# Redesigning a minibinder for a DUF4362 protein

The target is a DUF4362 domain-containing protein from Clostridiaceae.

Target sequence: MNNEKPHEYLALRDTGYMTINSVIDSSGIVDNDIPIRDFFENIDLNYPSKIIIEKYTLEGEPSFKIIEFNGKKIKYIYDLSKTIDKTIKTYKGNNYKIRHESNSIYYDLYNNNKFVINMIYYQIKKI

Starting minibinder: DEEERLQAFFQGVQAELYATMGAPISLEEKERRVLALIAPLLAVAAVVTDPLNQFFVKMLLAQNERQLKRIRERMREEERERRQ

Predicted starting complex, target first:
Amino acid sequence: MNNEKPHEYLALRDTGYMTINSVIDSSGIVDNDIPIRDFFENIDLNYPSKIIIEKYTLEGEPSFKIIEFNGKKIKYIYDLSKTIDKTIKTYKGNNYKIRHESNSIYYDLYNNNKFVINMIYYQIKKI
Amino acid sequence: DEEERLQAFFQGVQAELYATMGAPISLEEKERRVLALIAPLLAVAAVVTDPLNQFFVKMLLAQNERQLKRIRERMREEERERRQ
């Protein structure tokens, strides 16, 4: 296994990556975070992957957090185009770090050990 | 066609893995179901020649093997707790 094919030609021919889908509810809660954990572990293994995280605002507007790893770099797209903000913001880095605070989990984007932005924040649903 | 069937198989394996890990079932049943996903992945790995499909099989195997390791560690932890 080497890089005989472009990493951008990935999972499902339409997306170029093996795409993982997840939802964070409007309160920031996730029932099962295994899909999110698996995406970031693909990064640890240098496996190209993509996750699309859908989150609704309290007003019911959809927002999307799209994170792509091409085998070397991480691209984070925060898509608010369907909300009142009408914006799409893109960030790039080459690593991530996890922060745990009480019942909350944070995945932060880094570029050469410099903090760029928090990509994902959620809480695990308590029973 | 055959390529479309293979892509649907890959997507189905990933979806089933995540449903299994989130299901309210025993660790033993989770182990059984994850092993049942690994077996056909190994079979596909033995016959695929396209480098992109070889990569997808490797990714799916890594995902399933990670969850299997987690399941087995939890089972060992439960056994240790019962002996205390």
């Amino acid at each position: 296994m080497n890089n005989e094919k472009p990493h951008e030609y990935l999972a499902l021919r339409d997306t170029g990556y093996m795409t993982i889908n997840s939802v964070i509810d409007s309160s920031g809660i996730v029932d099962n975070d295994i899909p999110i954990r698996d995406f970031f572990e693909n990064i640890d293994l240098n496996y190209p992957s993509k996750i699309i995280i859908e989150k609704y605002t309290l007003e019911g507007e959809p927002s999307f957090k799209i994170i792509e790893f091409n085998g070397k770099k991480i691209k984070y797209i925060y898509d608010l185009s369907k909300t009142i903000d009408k914006t799409i913001k893109t960030y790039k880095g080459n690593n991530y770090k996890i922060r745990h605070e009480s019942n909350s989990i944070y995945y932060d984007l880094y570029n050469n050990n410099k903090f760029v932005i928090n990509m994902i924040y959620y809480q695990i649903k308590k029973i | 066609d055959e390529e479309e069937r293979l892509q649907a198989f890959f997507q189905g394996v990933q979806a089933e893995l995540y449903a299994t890990m989130g299901a309210p079932i025993s660790l033993e049943e989770k182990e059984r179901r994850v092993l049942a996903l690994i077996a056909p992945l190994l079979a596909v790995a033995a016959v695929v020649t396209d480098p992109l499909n070889q990569f997808f099989v490797k990714m799916l195997l890594a995902q399933n093997e990670r969850q299997l390791k987690r399941i087995r560690e939890r089972m060992r932890e439960e056994e240790r707790e019962r002996r205390q």

All structures and binding effects here are model predictions, and experiments might show something different.

## Around the target's Tyr47 and Ile34

If alanine 62 in the binder's third helix is swapped to histidine, binding is likely to be better. Alanine only grazes Tyr47 in a target loop, whereas the histidine ring rests against it, plausibly filling spare room. The binder's Met59 leaves Tyr47, while its Gln14 gains a hydrogen bond to the backbone of the target's Thr19. This candidate becomes the template for further swaps.

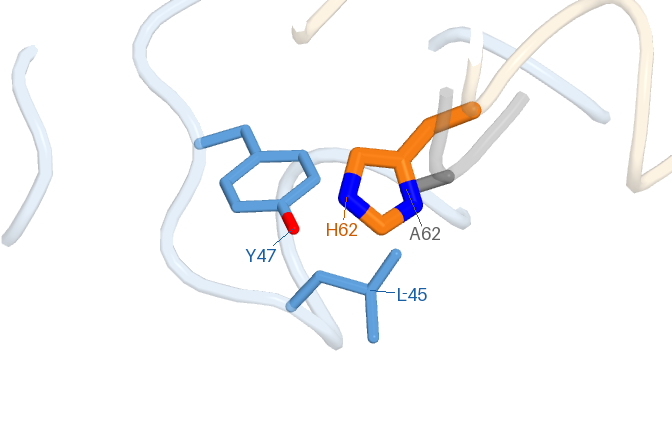
Alanine 62 to histidine near Leu45 and Tyr47, with the old side chain gray, the new one orange and target residues blue. These views use one predicted model apiece and draw its polar contacts as dashes; the text counts only contacts that most of the models share.

With methionine 21 to asparagine in the binder's first helix, the predicted verdict is severe impairment. Methionine lies against the target's Ile34, a greasy partner that a short, polar amide probably covers poorly. The candidate has no reliable placement on the target, so Met21 stays.

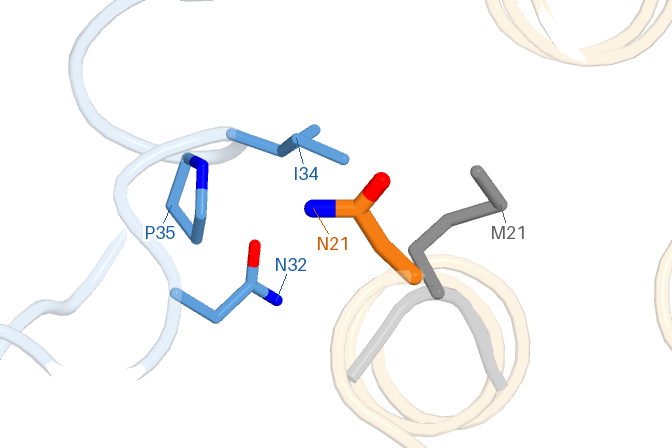
Methionine 21 to asparagine, laid onto the earlier pose beside the target's Asn32, Ile34 and Pro35.

## The surface around the target's Asp38

Following glutamine 63 to asparagine in the binder's third helix, the modelled complex is about equally stable. Glutamine only brushes the target's Ile20 and Asn42, so there seems little to lose when the shorter amide makes no lasting contact. The binder's Met59 returns to Tyr47, but the swap is not kept.

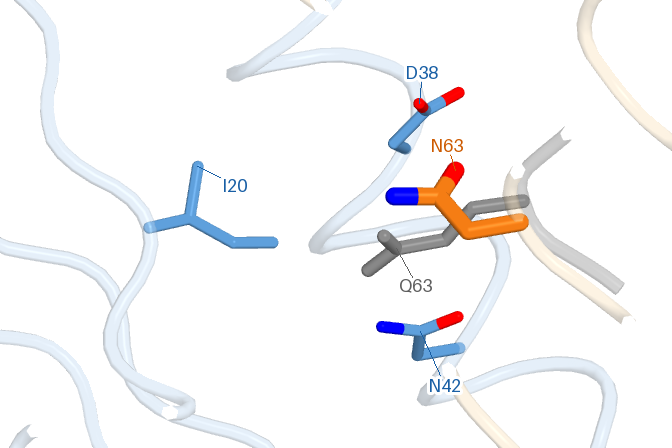
Glutamine 63 to asparagine, with the target's Ile20, Asp38 and Asn42.

The arginine 66 to tyrosine variant, set against the template, is predicted to be a far weaker binder. From the third helix, arginine forms salt bridges with Asp38 and Glu41 on a target helix. Neutral tyrosine cannot replace that charge pairing, which may explain why no convincing complex emerges. Arg66 remains.

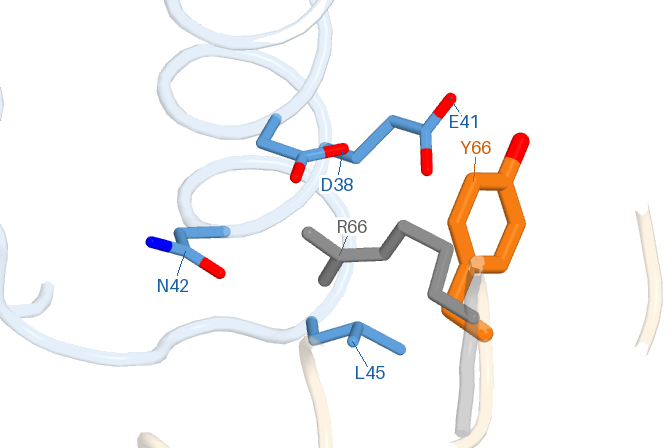
Arginine 66 to tyrosine, overlaid on the earlier pose with the target's Asp38, Glu41, Asn42 and Leu45.

If tyrosine 18 in the binder's first helix becomes glutamate, binding is likely to be much poorer. Tyrosine nestles against the target's Ile20, Ile34, Pro35 and Asp38, and hydrogen-bonds to that aspartate. Glutamate would put a negative charge beside both nonpolar residues and another acid, a probable double penalty. The candidate's position is uncertain, and it is dropped.

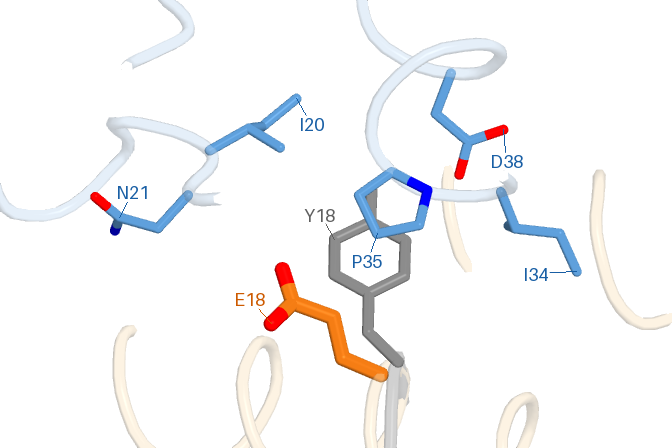
Tyrosine 18 to glutamate, laid onto the earlier pose among the target's Ile20, Asn21, Ile34, Pro35 and Asp38.

When tyrosine 18 to phenylalanine and phenylalanine 56 to serine are introduced together, the computed verdict is heavy impairment. The first swap removes the hydroxyl that can bond to the target's Asp38. The second removes a third-helix ring that covers the target's Leu12 and Met18. Either loss could account for the lack of a dependable binding arrangement, and neither swap is kept.

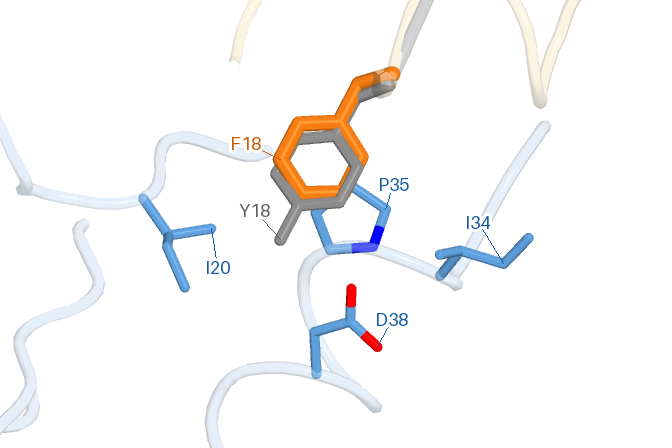
Tyrosine 18 to phenylalanine, overlaid on the earlier pose with the target's Ile20, Ile34, Pro35 and Asp38.

## Along the binder's first and third helices

Following asparagine 53 to phenylalanine plus glutamine 63 to asparagine, both in the third helix, the complex is predicted to be more stable. Phe53 lightly touches the target's Arg13, where asparagine had no regular partner, and residue 63 trades faint contacts with Ile20 and Asn42 for one with Asp38. In the binder's first helix, Glu3 gains a salt bridge to Arg13, and Gln7 meets the target's Ala11 and Leu12.

Since Asn63 alone made little difference, the gain seems to need Phe53, either by itself or in combination. Both swaps enter the template.

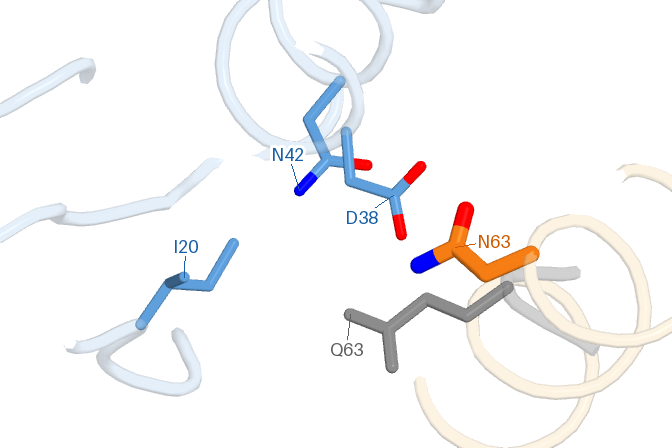
Glutamine 63 to asparagine, shown beside the target's Ile20, Asp38 and Asn42.

Compared with this template, the lysine 58 to leucine variant is expected to bind far more weakly. This third-helix lysine has no persistent target contact, yet the leucine candidate cannot be placed with any certainty. The contacts do not explain this, though losing a positive charge near an acidic target surface might matter. Lys58 stays.

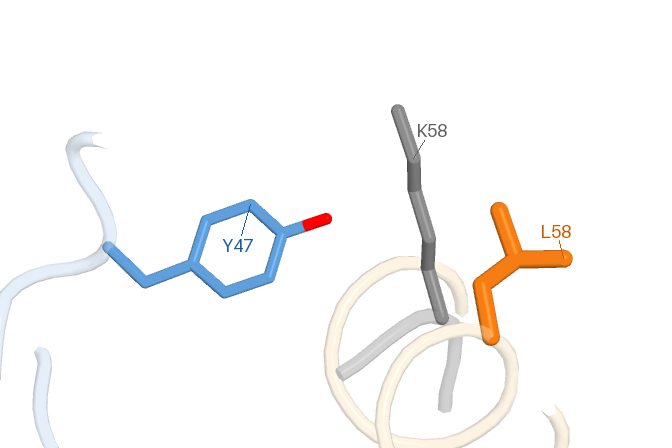
Lysine 58 to leucine, laid onto the earlier pose near the target's Tyr47.

If glutamate 4 in the binder's first helix is changed to alanine, binding is likely to be comparable. Neither side chain holds on to the target. Nearby contacts reshuffle, with the binder's Gln7 moving from the target's Ala11 and Leu12 to Tyr17, for no apparent net benefit. The template is unchanged.

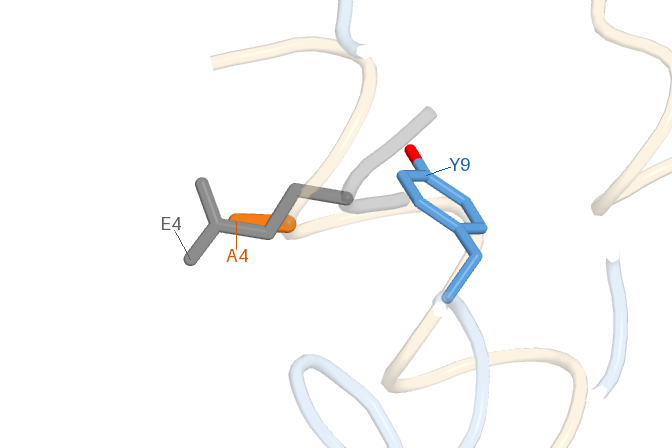
Glutamate 4 to alanine, with the target's Tyr9.

With glutamine 67 to asparagine in the binder's third helix, the predicted verdict is improvement. Glutamine only skims the target's Ile34 and Asp38, while asparagine hydrogen-bonds to Asp38, suggesting that the shorter amide fits the spacing better. The binder's Lys58 also settles against the target's Tyr47. Asn67 is carried forward.

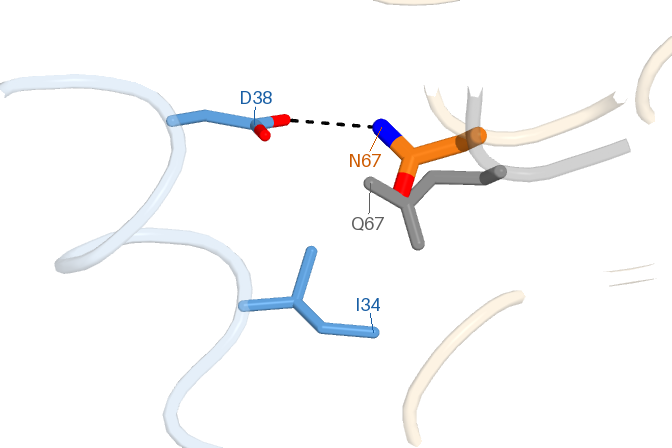
Glutamine 67 to asparagine, beside the target's Ile34 and Asp38.

Following lysine 58 to aspartate, the modelled complex is less stable. Lysine now lies along the target's Tyr47, and aspartate replaces that contact with a hydrogen bond to the same residue. The binder's Gln7 also loses its bond to the backbone of the target's Leu12. Together with the leucine result, this suggests a preference for a long, positive side chain at 58, and lysine is retained.

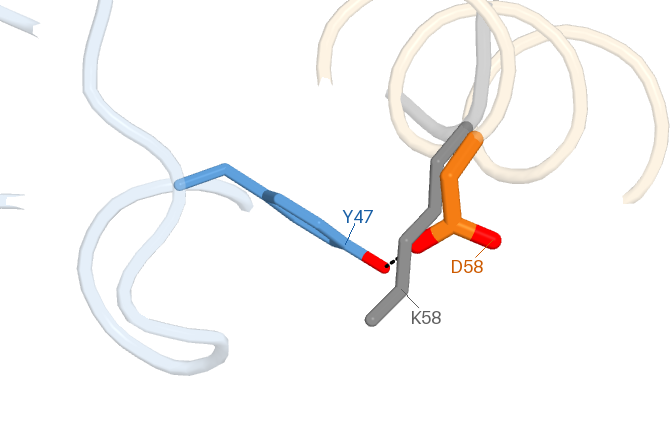
Lysine 58 to aspartate, next to the target's Tyr47.

## From the target's Leu12 to its loops

The glutamine 11 to phenylalanine variant is computed to bind about as well as the template. On the binder's first helix, glutamine grazes the target's Leu10, Leu12 and Met18, while the ring makes firmer contact with Leu12 and Met18. Extra nonpolar contact does not necessarily bring a gain, and Gln11 stays.

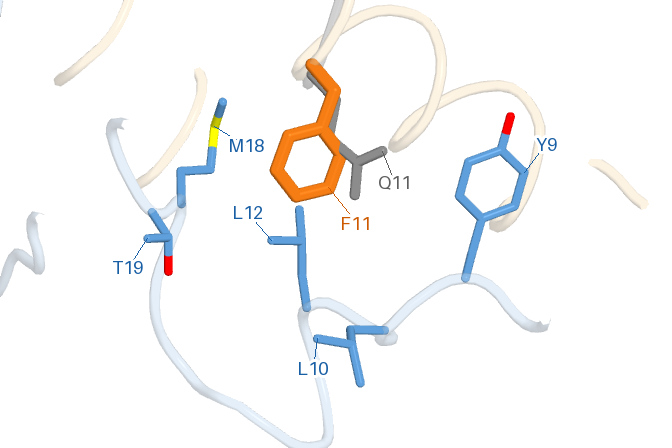
Glutamine 11 to phenylalanine, with the target's Tyr9, Leu10, Leu12, Met18 and Thr19.

If phenylalanine 55 in the binder's third helix becomes arginine, binding is likely to be better. Phenylalanine sits against Tyr47 and Pro48 in a target loop. Arginine keeps both contacts and adds a hydrogen bond to the backbone of Gly16 in another loop, so its long stem and polar tip apparently do separate jobs. The binder's Met59 also gains contact with the target's Asn42. Arg55 joins the template.

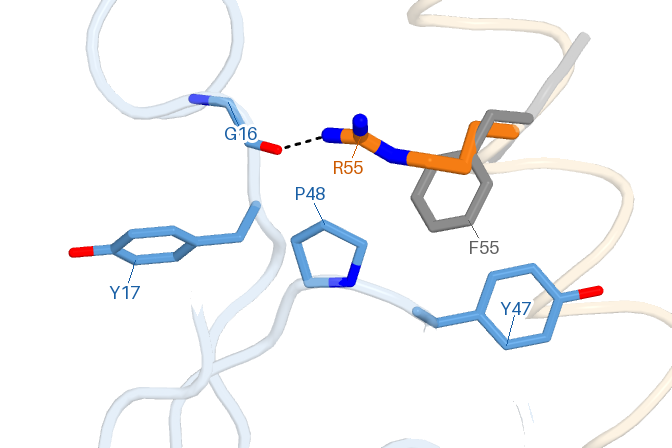
Phenylalanine 55 to arginine, among the target's Gly16, Tyr17, Tyr47 and Pro48.

When glutamine 7 to alanine is introduced in the binder's first helix, the expected verdict is essentially no change. Glutamine leans on the target's Tyr9 and Leu12, which alanine hardly reaches, while the binder's Arg70 picks up the target's Ile34. The glutamine's contacts appear dispensable, but the template keeps it.

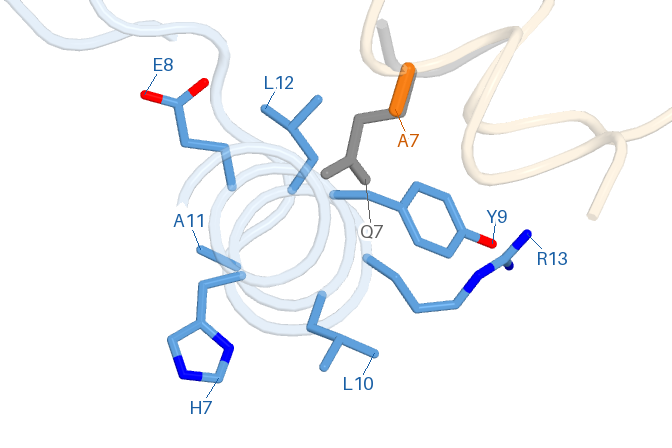
Glutamine 7 to alanine, alongside target residues His7 through Arg13.

## The target's Ile34 and Arg13

Following methionine 21 to tyrosine, the complex is predicted to be much less stable. Tyrosine still touches the target's Ile34, but this position's backbone hydrogen bond to the target's Asn32 disappears. Farther away, the binder's Asp50 and Leu52 lose Arg13, and its Arg55 loses Tyr47, despite new contacts with Thr19 and Asp38. The bulky ring may shift the whole binder. Given the asparagine result too, the site seems to suit flexible, nonpolar methionine, which stays.

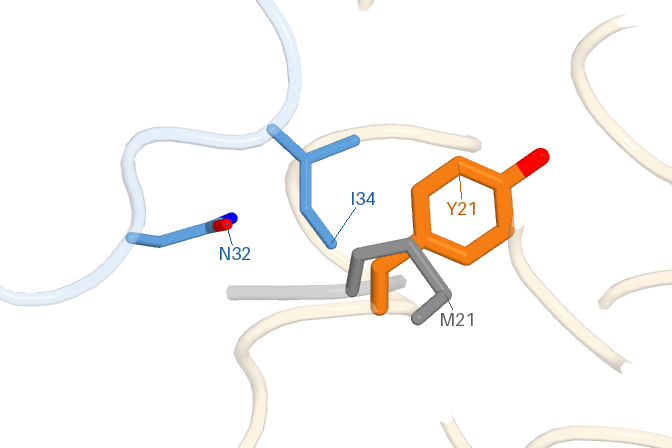
Methionine 21 to tyrosine, beside the target's Asn32 and Ile34.

Set against the template, the glutamate 3 to glutamine variant is predicted to be a far weaker binder. Near the start of the first helix, glutamate forms a salt bridge with the target's Arg13. Glutamine is similar in size but neutral and makes no lasting contact, pointing to charge as the key property. A new contact between the binder's Arg70 and the target's Ile34 does not compensate, and Glu3 is kept.

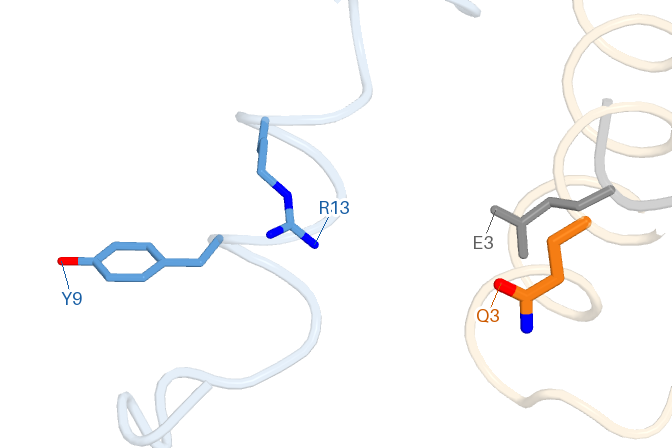
Glutamate 3 to glutamine, with the target's Tyr9 and Arg13.

## What this target wants

The best design overall carries Phe53, Arg55, His62, Asn63 and Asn67, and is predicted to bind far better than the starting one.

Final minibinder: DEEERLQAFFQGVQAELYATMGAPISLEEKERRVLALIAPLLAVAAVVTDPLFQRFVKMLLHNNERNLKRIRERMREEERERRQ

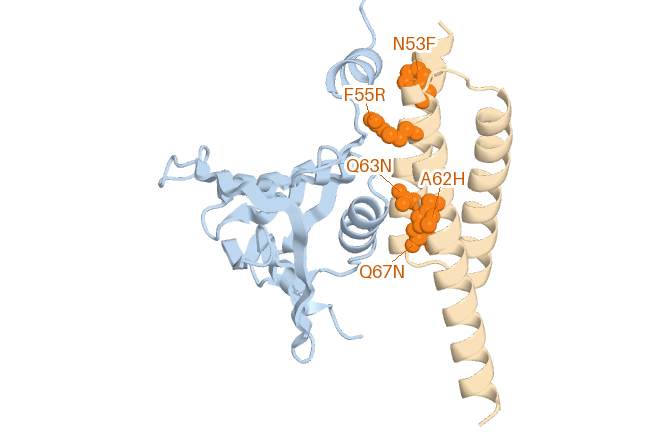
The whole final complex, with the target pale blue, the binder pale orange and side chains that differ from the start as orange spheres.

The predictions favor complementary charges on two patches. The binder's Glu3 and Asp50 pair with the target's Arg13, while its Arg66 and Arg70 pair with Asp38 and Glu41. Short amides at binder positions 63 and 67 add hydrogen bonds to the target's Asn42 and Asp38.

They also favor nonpolar cover: the binder's Tyr18 and Met21 against the target's Ile34, and its Phe10, Phe56, Met59 and Leu60 over Met18 on a target strand. Long, positive side chains suit binder positions 55 and 58 beside the target's Tyr47, and histidine suits 62, where it ends up against the target's Leu45.

The modelled outcomes argue against removing the charge at binder positions 3, 58 or 66, placing an acid at 18 or 58, using a small polar or bulky aromatic residue at 21, or stripping Tyr18's hydroxyl and Phe56's ring together. Positions 4, 7 and 11 each tolerate the swap tried, with no predicted gain.